# Mutating a minibinder against a Rahnella DUF3828 protein

The target, a DUF3828 domain-containing protein from Rahnella: MRSFILMIMLSLAGCATHQSAEQRVETFYRQHLNSLVKPDQDMNINSPLNDEYIAVDTRHRISEILAIPEQEIISSDYFTYTQDYAPEWIDKLSVTNIHDFMGGKLADVNIGIEEGKTLKLAVYLKKEDEEWKIYRVHNVSDDDEQNIFDDYAISSARHYADNN

The starting design, a 92-residue helical minibinder: SSSSYTLEELSKRTEKIVENSNKLAEEEPGELSEILKELIKQFQEAFDKFKSGEISKAEFKKQLKEIRRQAKKDGGFYEFVIALWQFKQRLN

Structure prediction before any mutation:
Amino acid sequence: MRSFILMIMLSLAGCATHQSAEQRVETFYRQHLNSLVKPDQDMNINSPLNDEYIAVDTRHRISEILAIPEQEIISSDYFTYTQDYAPEWIDKLSVTNIHDFMGGKLADVNIGIEEGKTLKLAVYLKKEDEEWKIYRVHNVSDDDEQNIFDDYAISSARHYADNN
Amino acid sequence: SSSSYTLEELSKRTEKIVENSNKLAEEEPGELSEILKELIKQFQEAFDKFKSGEISKAEFKKQLKEIRRQAKKDGGFYEFVIALWQFKQRLN
């Protein structure tokens, strides 16, 4: 009786707490895209979803940058590189090519955009508190990045805002 | 995580966006200039309605999204689209 209950508890805890990096990325993107299609929603960095799936330093950096007036570091939703999203594009979501990268994971993420096309993203993950968290997103299709880790750019944006 | 902007701060930002976007509209050839000027007018009117309480914050965010979508479709107008997207983030 006691041993059977312990085995069940361990099995359920294991299944409930240890998603693969691929599962984490797919779950985040599916939920995030479903949020973006709502008429009055854009990126909300302080959401419970972001708290669970996004690295803490990344959330703090995005929040700080978005609070700076006239900053030119973040010009679209950080995780999709879009300013708008449509429900009919969600079905094109795919997560592929998950592999080791510099002590973490890197995945190819394709999202649907206008005219049946896709946008390819490189999504970087690391472990925080035993969970895979997204910490960086690169726009592969346009070879462009909203560089939230450029401390000089952030400092420059703050100085400009303070003096204007 | 930051405090939201006051209506006075949002008003100053709106004036700046309108001013800058009208300068961009003067640089557009013919028909595109007038199209962008109409979109800027829609933005200013939506903000005025929000400021007066005629429309809610949620309705204002929805109108901003619609204006951005129309701007992209009509002429791209990416500087205007980006400015409106960044403005909207200050309402959260």
């Amino acid at each position: 009786m006691r041993s059977f209950i312990l085995m069940i508890m361990l099995s359920l805890a294991g299944c409930a707490t240890h998603q693969s990096a691929e599962q984490r990325v797919e779950t985040f993107y599916r939920q995030h895209l479903n949020s973006l299609v709502k008429p009055d929603q854009d990126m909300n960095i302080n959401s419970p979803l972001n708290d669970e799936y996004i690295a803490v330093d990344t959330r703090h950096r995005i929040s700080e940058i978005l609070a700076i007036p006239e900053q030119e570091i973040i010009s679209s939703d950080y995780f999709t590189y879009t300013q708008d999203y449509a429900p009919e594009w969600i079905d094109k979501l795919s997560v592929t090519n998950i592999h080791d990268f510099m002590g973490g994971k890197l995945a190819d993420v394709n999202i649907g955009i206008e005219e049946g096309k896709t946008l390819k993203l490189a999504v970087y993950l690391k472990k925080e508190d035993e969970e895979w968290k997204i910490y960086r997103v690169h726009n592969v299709s346009d070879d462009d990045e909203q560089n939230i880790f450029d401390d000089y750019a952030i400092s420059s944006a703050r100085h400009y805002a303070d003096n204007n | 995580s930051s405090s939201s902007y006051t209506l006075e701060e949002l008003s100053k930002r709106t004036e700046k966006i309108v001013e800058n976007s009208n300068k961009l509209a003067e640089e557009e050839p013919g028909e595109l200039s007038e199209i962008l000027k109409e979109l800027i007018k829609q933005f200013q009117e939506a903000f005025d309605k929000f400021k007066s309480g005629e429309i809610s914050k949620a309705e204002f965010k929805k109108q901003l999204k619609e204006i951005r979508r129309q701007a992209k479709k009509d002429g791209g107008f990416y500087e205007f689209v980006i400015a409106l997207w960044q403005f909207k983030q200050r309402l959260n």

The target's site was mostly loops and rich in acids, including Asp42, Glu70, Asp84 and Glu114. The binder faced it mainly with helices 3 and 4. Every structure and every change in binding here came from a model's prediction, with nothing measured.

## Gln86Arg

We began with Gln86Arg, which came out far behind the starting design in the prediction. On binder helix 4, Gln86 had hydrogen-bonded to the target backbone at Gln71 and Ile74. Arginine can donate such bonds too, yet the model found no reliable placement for this design, leaving the loss unexplained.

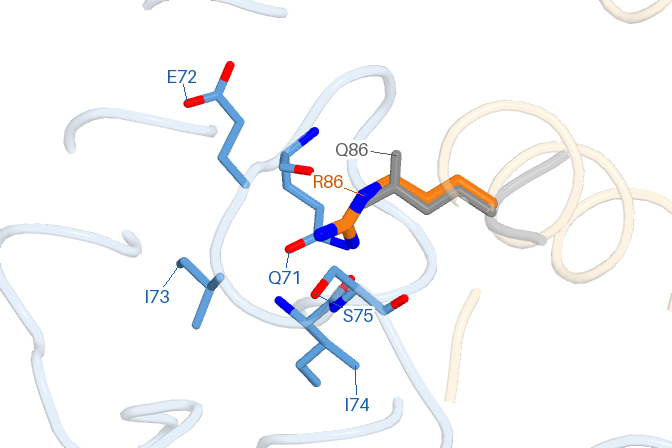
Gln86Arg laid onto the starting pose, with the old side chain gray, the new one orange and target residues Gln71 to Ser75 blue. The close-ups each come from a single predicted structure, whose polar contacts are dashed; the text follows the consensus of the predictions, so the two can differ.

## Lys62Gln/Ile82Met

Predicted affinity was far lower with Lys62Gln/Ile82Met. Lys62, on helix 3, had rested against target Pro39, and Ile82, on helix 4, against target Ser75. No dependable complex emerged, and either mutation could have been responsible.

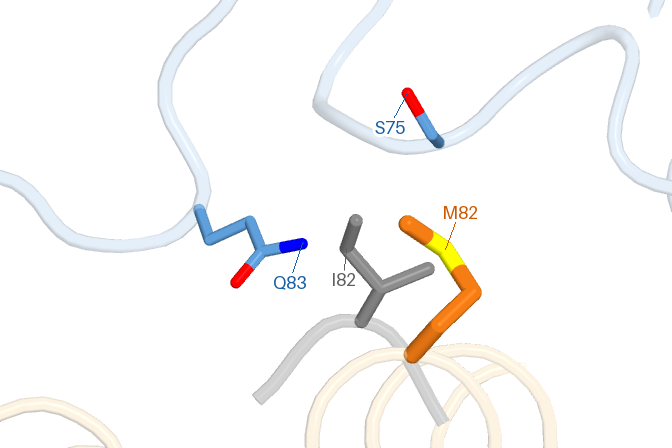
Ile82Met beside target Ser75 and Gln83.

## Tyr5Trp/Ile82His

Tyr5Trp/Ile82His was expected to reduce affinity sharply. Tyr5, in the binder's opening loop, had hydrogen-bonded to the backbone of target Ala67. Both replacements brought larger rings, so crowding was plausible, but the pose was too uncertain to tell.

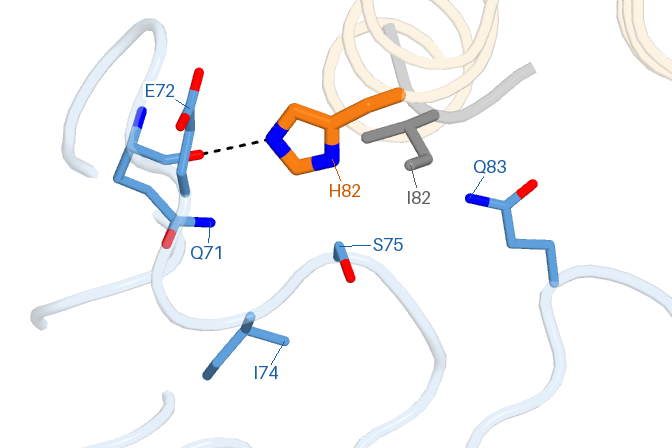
Ile82His near target Gln71, Ser75 and Gln83.

## Arg69Tyr/Ile82Thr

With Arg69Tyr/Ile82Thr, predicted affinity was about unchanged. On helix 3, tyrosine gave up Arg69's salt bridge to target Asp84 and its hydrogen bond to the Tyr85 backbone. Binder Lys72 picked up Asp84, while Thr82 stayed against target Ser75 and added a hydrogen bond to Gln83. Gains and losses may have cancelled, and the starting design remained the current lead.

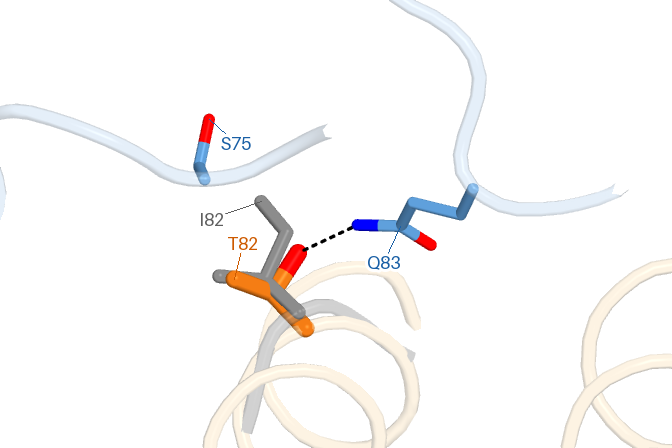
Ile82Thr with target Ser75 and Gln83.

## Tyr5Leu/Arg13Gln/Arg68Tyr

Tyr5Leu/Arg13Gln/Arg68Tyr fell far behind in the prediction. Arg13, on helix 1, had paired with target Glu70, and Arg68, on helix 3, with Asp42. Removing both charges along with Tyr5's hydroxyl probably cost several polar attachments, and the binder could not be placed with confidence.

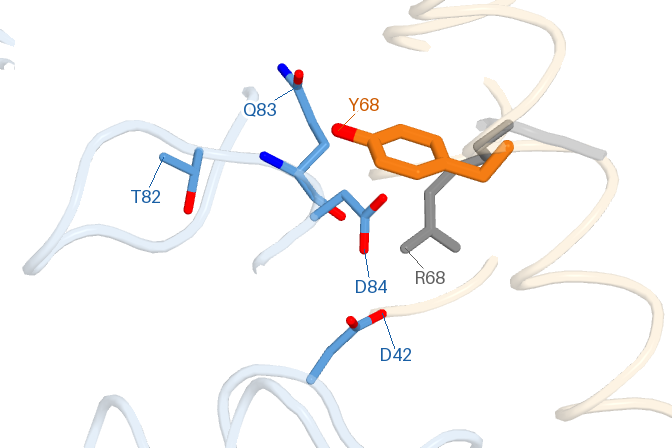
Arg68Tyr laid onto the starting pose, near target Asp42, Gln83 and Asp84.

## Lys65Met/Trp85Thr

For Lys65Met/Trp85Thr, predicted affinity was much lower. Lys65, on helix 3, had donated hydrogen bonds to the target backbone at Leu36, Lys38 and Gln41, which methionine's side chain cannot do. Trp85, on helix 4, had covered target Leu66, Ile74 to Asp77, and Gln83, far more surface than threonine offers. Either loss might explain the unsettled pose.

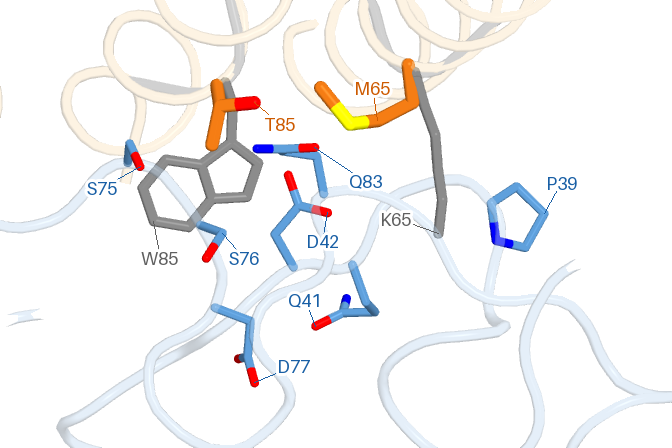
Trp85Thr and Lys65Met laid onto the starting pose, among target Gln41, Ser75 and Gln83.

## Lys16Val/Lys72Met

Lys16Val/Lys72Met came out far behind in the prediction. Lys16, on helix 1, had formed a salt bridge with target Glu70, and Lys72, on helix 3, with Glu114. Hydrophobic replacements could supply neither, a likely reason that no convincing complex formed.

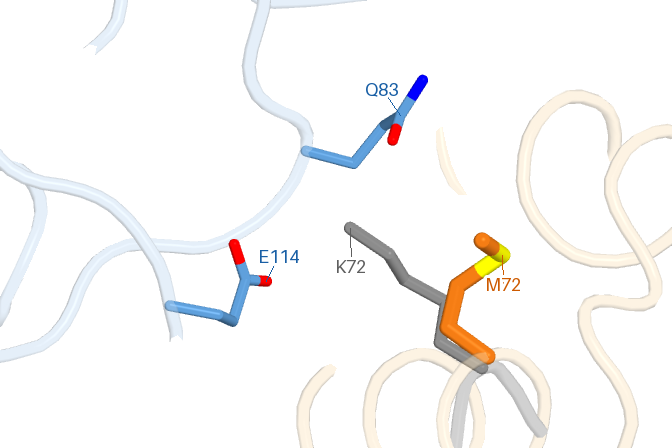
Lys72Met laid onto the starting pose, beside target Gln83 and Glu114.

## Lys65Asn/Arg68Lys/Gln89Asp

A large drop in affinity was expected from Lys65Asn/Arg68Lys/Gln89Asp. Asparagine was perhaps too short for Lys65's backbone partners, and lysine kept Arg68's charge with fewer hydrogen-bond donors. On helix 4, Asp89 put an acid where glutamine had grazed target Asp42. Without a trustworthy pose, these remained guesses.

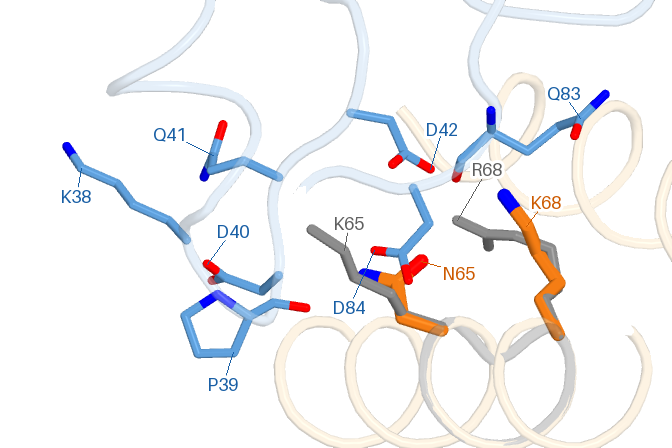
Lys65Asn and Arg68Lys laid onto the starting pose, near target Lys38, Asp42 and Gln83.

## Lys61Arg/Lys65Met/Gln86Leu

Lys61Arg/Lys65Met/Gln86Leu also had far lower predicted affinity. Position 61, on helix 3 against target Asp40, stayed positive. Met65 and Leu86, however, removed side chains that had hydrogen-bonded to two separate stretches of target backbone, which may be why the placement became unreliable.

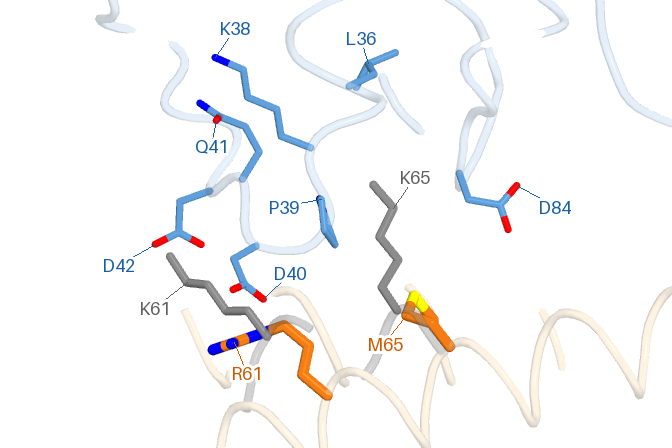
Lys65Met and Lys61Arg facing target Leu36, Lys38, Asp40 and Gln41.

## Lys62Leu/Val81Thr/Ile82Thr

Lys62Leu/Val81Thr/Ile82Thr came out far ahead in the prediction and became the current lead. Leu62 lay against target Asp40 as well as Pro39. On helix 4, Val81 had only packed against target Gln83, whereas both threonines now hydrogen-bonded to it. Binder Tyr78 gained a bond to target Ser75, and Lys72 reached Gln83 and Asp84.

Threonine keeps the branched shape of valine and isoleucine while adding a hydroxyl, which seemed to suit this polar patch. Still, no single mutation could take the credit.

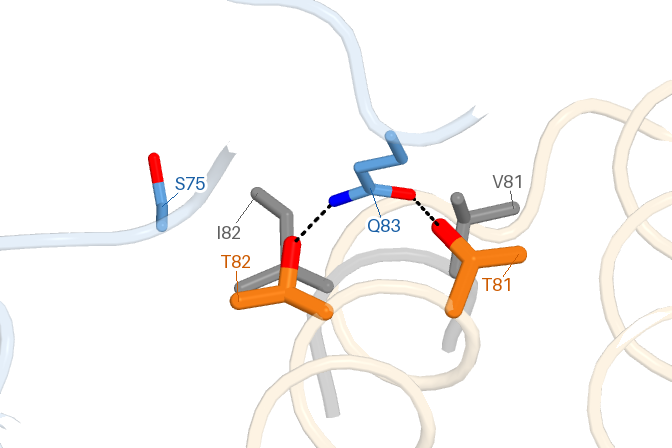
Ile82Thr and Val81Thr next to target Ser75 and Gln83.

## Ser1Asp/Lys88Arg/Asn92Arg

Ser1Asp/Lys88Arg/Asn92Arg finished level with the current lead in the prediction and was not kept. Both ends of the binder only brushed the target, before and after. On helix 4, Arg88 preserved lysine's bond to the target Gln41 backbone and leaned on Met43. Binder Trp85 lost Met43 and Lys72 lost Asp84, perhaps offsetting that gain.

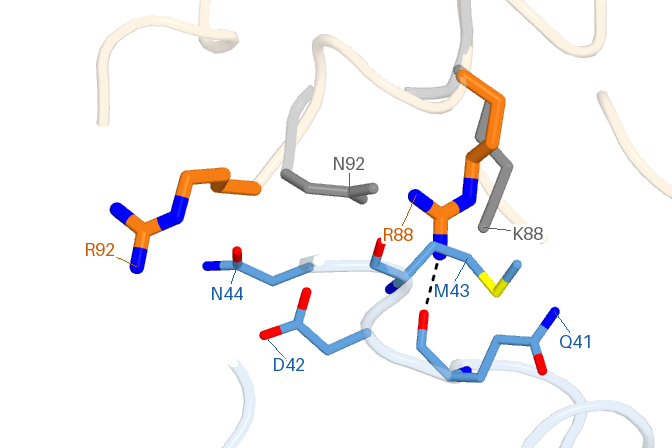
Lys88Arg and Asn92Arg along target Gln41 to Asn44.

## Tyr5Phe/Arg13Phe/Gln86Glu

Tyr5Phe/Arg13Phe/Gln86Glu was expected to reduce affinity greatly. Phe5 settled against target Pro69, but Phe13 lost arginine's hold on Pro69 and Glu70. Glu86 lost the backbone bonds to target Gln71 and Ile74, plausibly because a carboxylate cannot donate to carbonyls. Binder Lys72 also let go of target Asp84, and Trp85 of Met43.

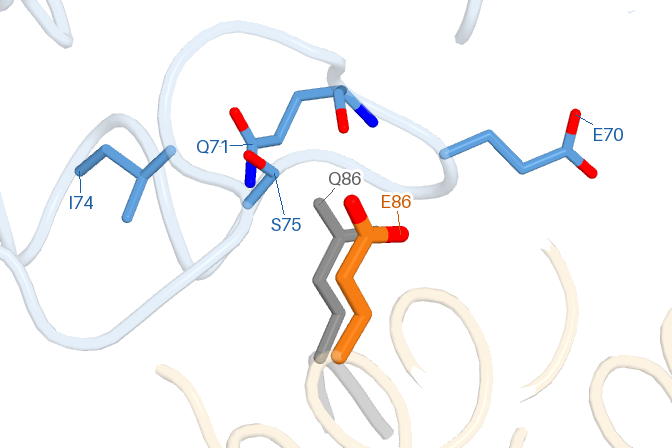
Gln86Glu near target Glu70, Gln71, Ile74 and Ser75.

## Thr81Ser/Gln86Glu

Predicted affinity was far lower for Thr81Ser/Gln86Glu. Ser81 kept the hydrogen bond to target Gln83, while Glu86 again lost its backbone bonds and only skimmed Glu70, a like charge. Binder Tyr78 also lost target Ser75, and Lys72 lost Gln83. Glutamate, shared with the previous design, was the likelier cause, though it was never tested alone.

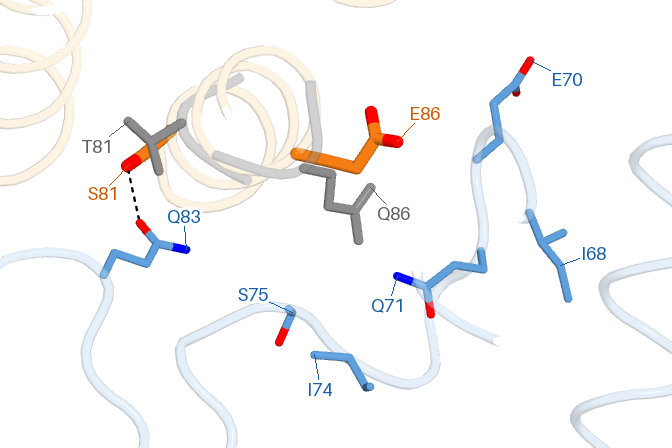
Gln86Glu and Thr81Ser with target Glu70, Gln71, Ile74 and Gln83.

## Arg90Leu

Arg90Leu was expected to enhance affinity, and this design became the current lead. Late in helix 4, Arg90 had bonded to the target Ala67 backbone and packed against Pro69, whereas leucine only grazed Leu66. Binder Arg13 took over the Ala67 bond but gave up Glu70, and Lys72 left target Gln83. Leucine may have suited this nonpolar patch, but the contacts did not explain the gain.

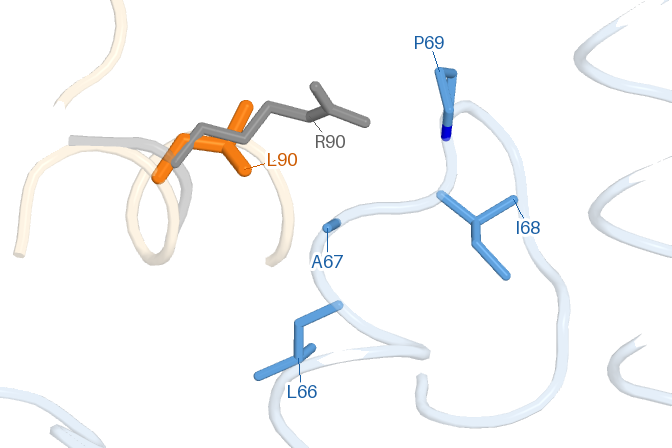
Arg90Leu beside target Leu66 to Pro69.

## Ser2Gln/Trp85Lys/Gln86Val

Ser2Gln/Trp85Lys/Gln86Val ended far behind the current lead in the prediction. Ser2, in the opening loop, had made no lasting contact. Lysine lacked Trp85's broad ring and valine lacked Gln86's amide, so the helix 4 mutations were the likelier reason no credible pose appeared.

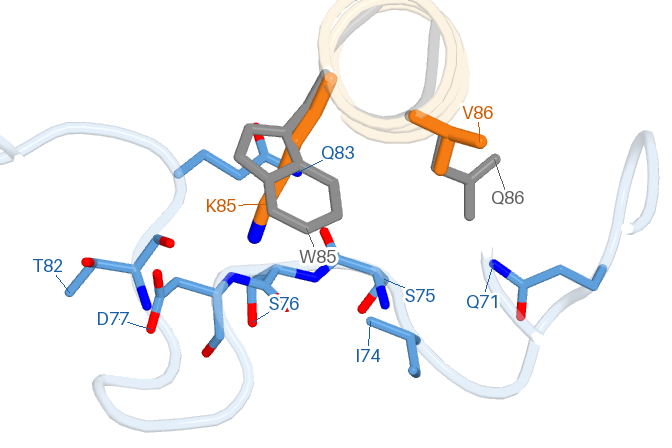
Trp85Lys and Gln86Val laid onto the current lead's pose, near target Gln71, Ile74, Ser75 and Gln83.

## Gln70Lys/Gln86Arg

With Gln70Lys/Gln86Arg, predicted affinity was higher, giving a new lead. Binder position 70, on helix 3, made no steady contact in either form, though added positive charge may have helped. Arg86 kept the backbone bonds to target Gln71 and Ile74, packed against Glu72 and hydrogen-bonded to Ser75. Binder Tyr5 gained target Ala67 and Pro69, and Lys12 gained Asn164, while Arg13 lost Ala67, Asn20 lost Glu70 and Leu62 lost Pro39.

Gln86Arg alone had fared far worse in the starting design, so its value apparently depended on the surrounding mutations.

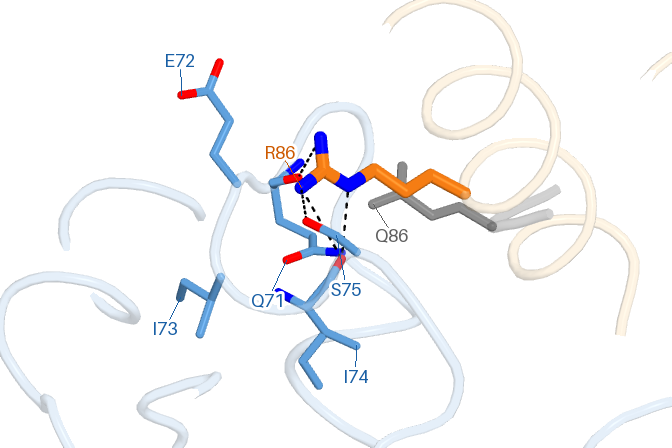
Gln86Arg against target Gln71 to Ser75.

## The resulting design

That last design was the best overall, carrying Lys62Leu/Gln70Lys/Val81Thr/Ile82Thr/Gln86Arg/Arg90Leu. It had a confidently modelled interface and far higher predicted affinity than the start.

Its sequence: SSSSYTLEELSKRTEKIVENSNKLAEEEPGELSEILKELIKQFQEAFDKFKSGEISKAEFKLQLKEIRRKAKKDGGFYEFTTALWRFKQLLN

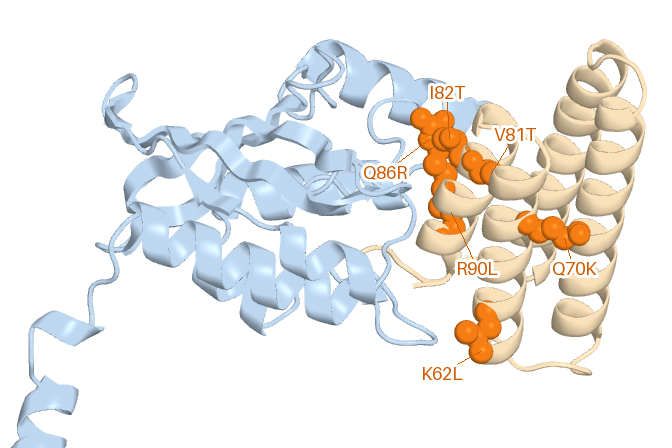
The whole final complex, with the target pale blue, the binder pale orange and side chains that differ from the start as orange spheres.

## What this target wants from a binder

The predictions favored an interface built around helix 4, with a broad tryptophan at binder position 85 and small hydroxyl-bearing side chains at 81 and 82 to bond with target Gln83. Position 86 called for a hydrogen-bond donor toward the target's Gln71 and Ile74 backbone: glutamine, or arginine in the later background. At 90, leucine was preferred to arginine, and it finally packed against target Ala67 and Pro69.

Around that core, the predictions favored positive charges facing the target's acids. Binder Arg13 and Lys16 met Glu70, Lys61 and Lys88 met Asp42, Arg68 and Arg69 met Asp84, and Lys72 met Glu114.

They argued against acidic or hydrophobic residues at 86, methionine or histidine at 82, replacing Trp85 or Lys65, and neutralizing positions 13, 16, 68 or 72. Those warnings all came from combined mutations, so each was less certain for any one position.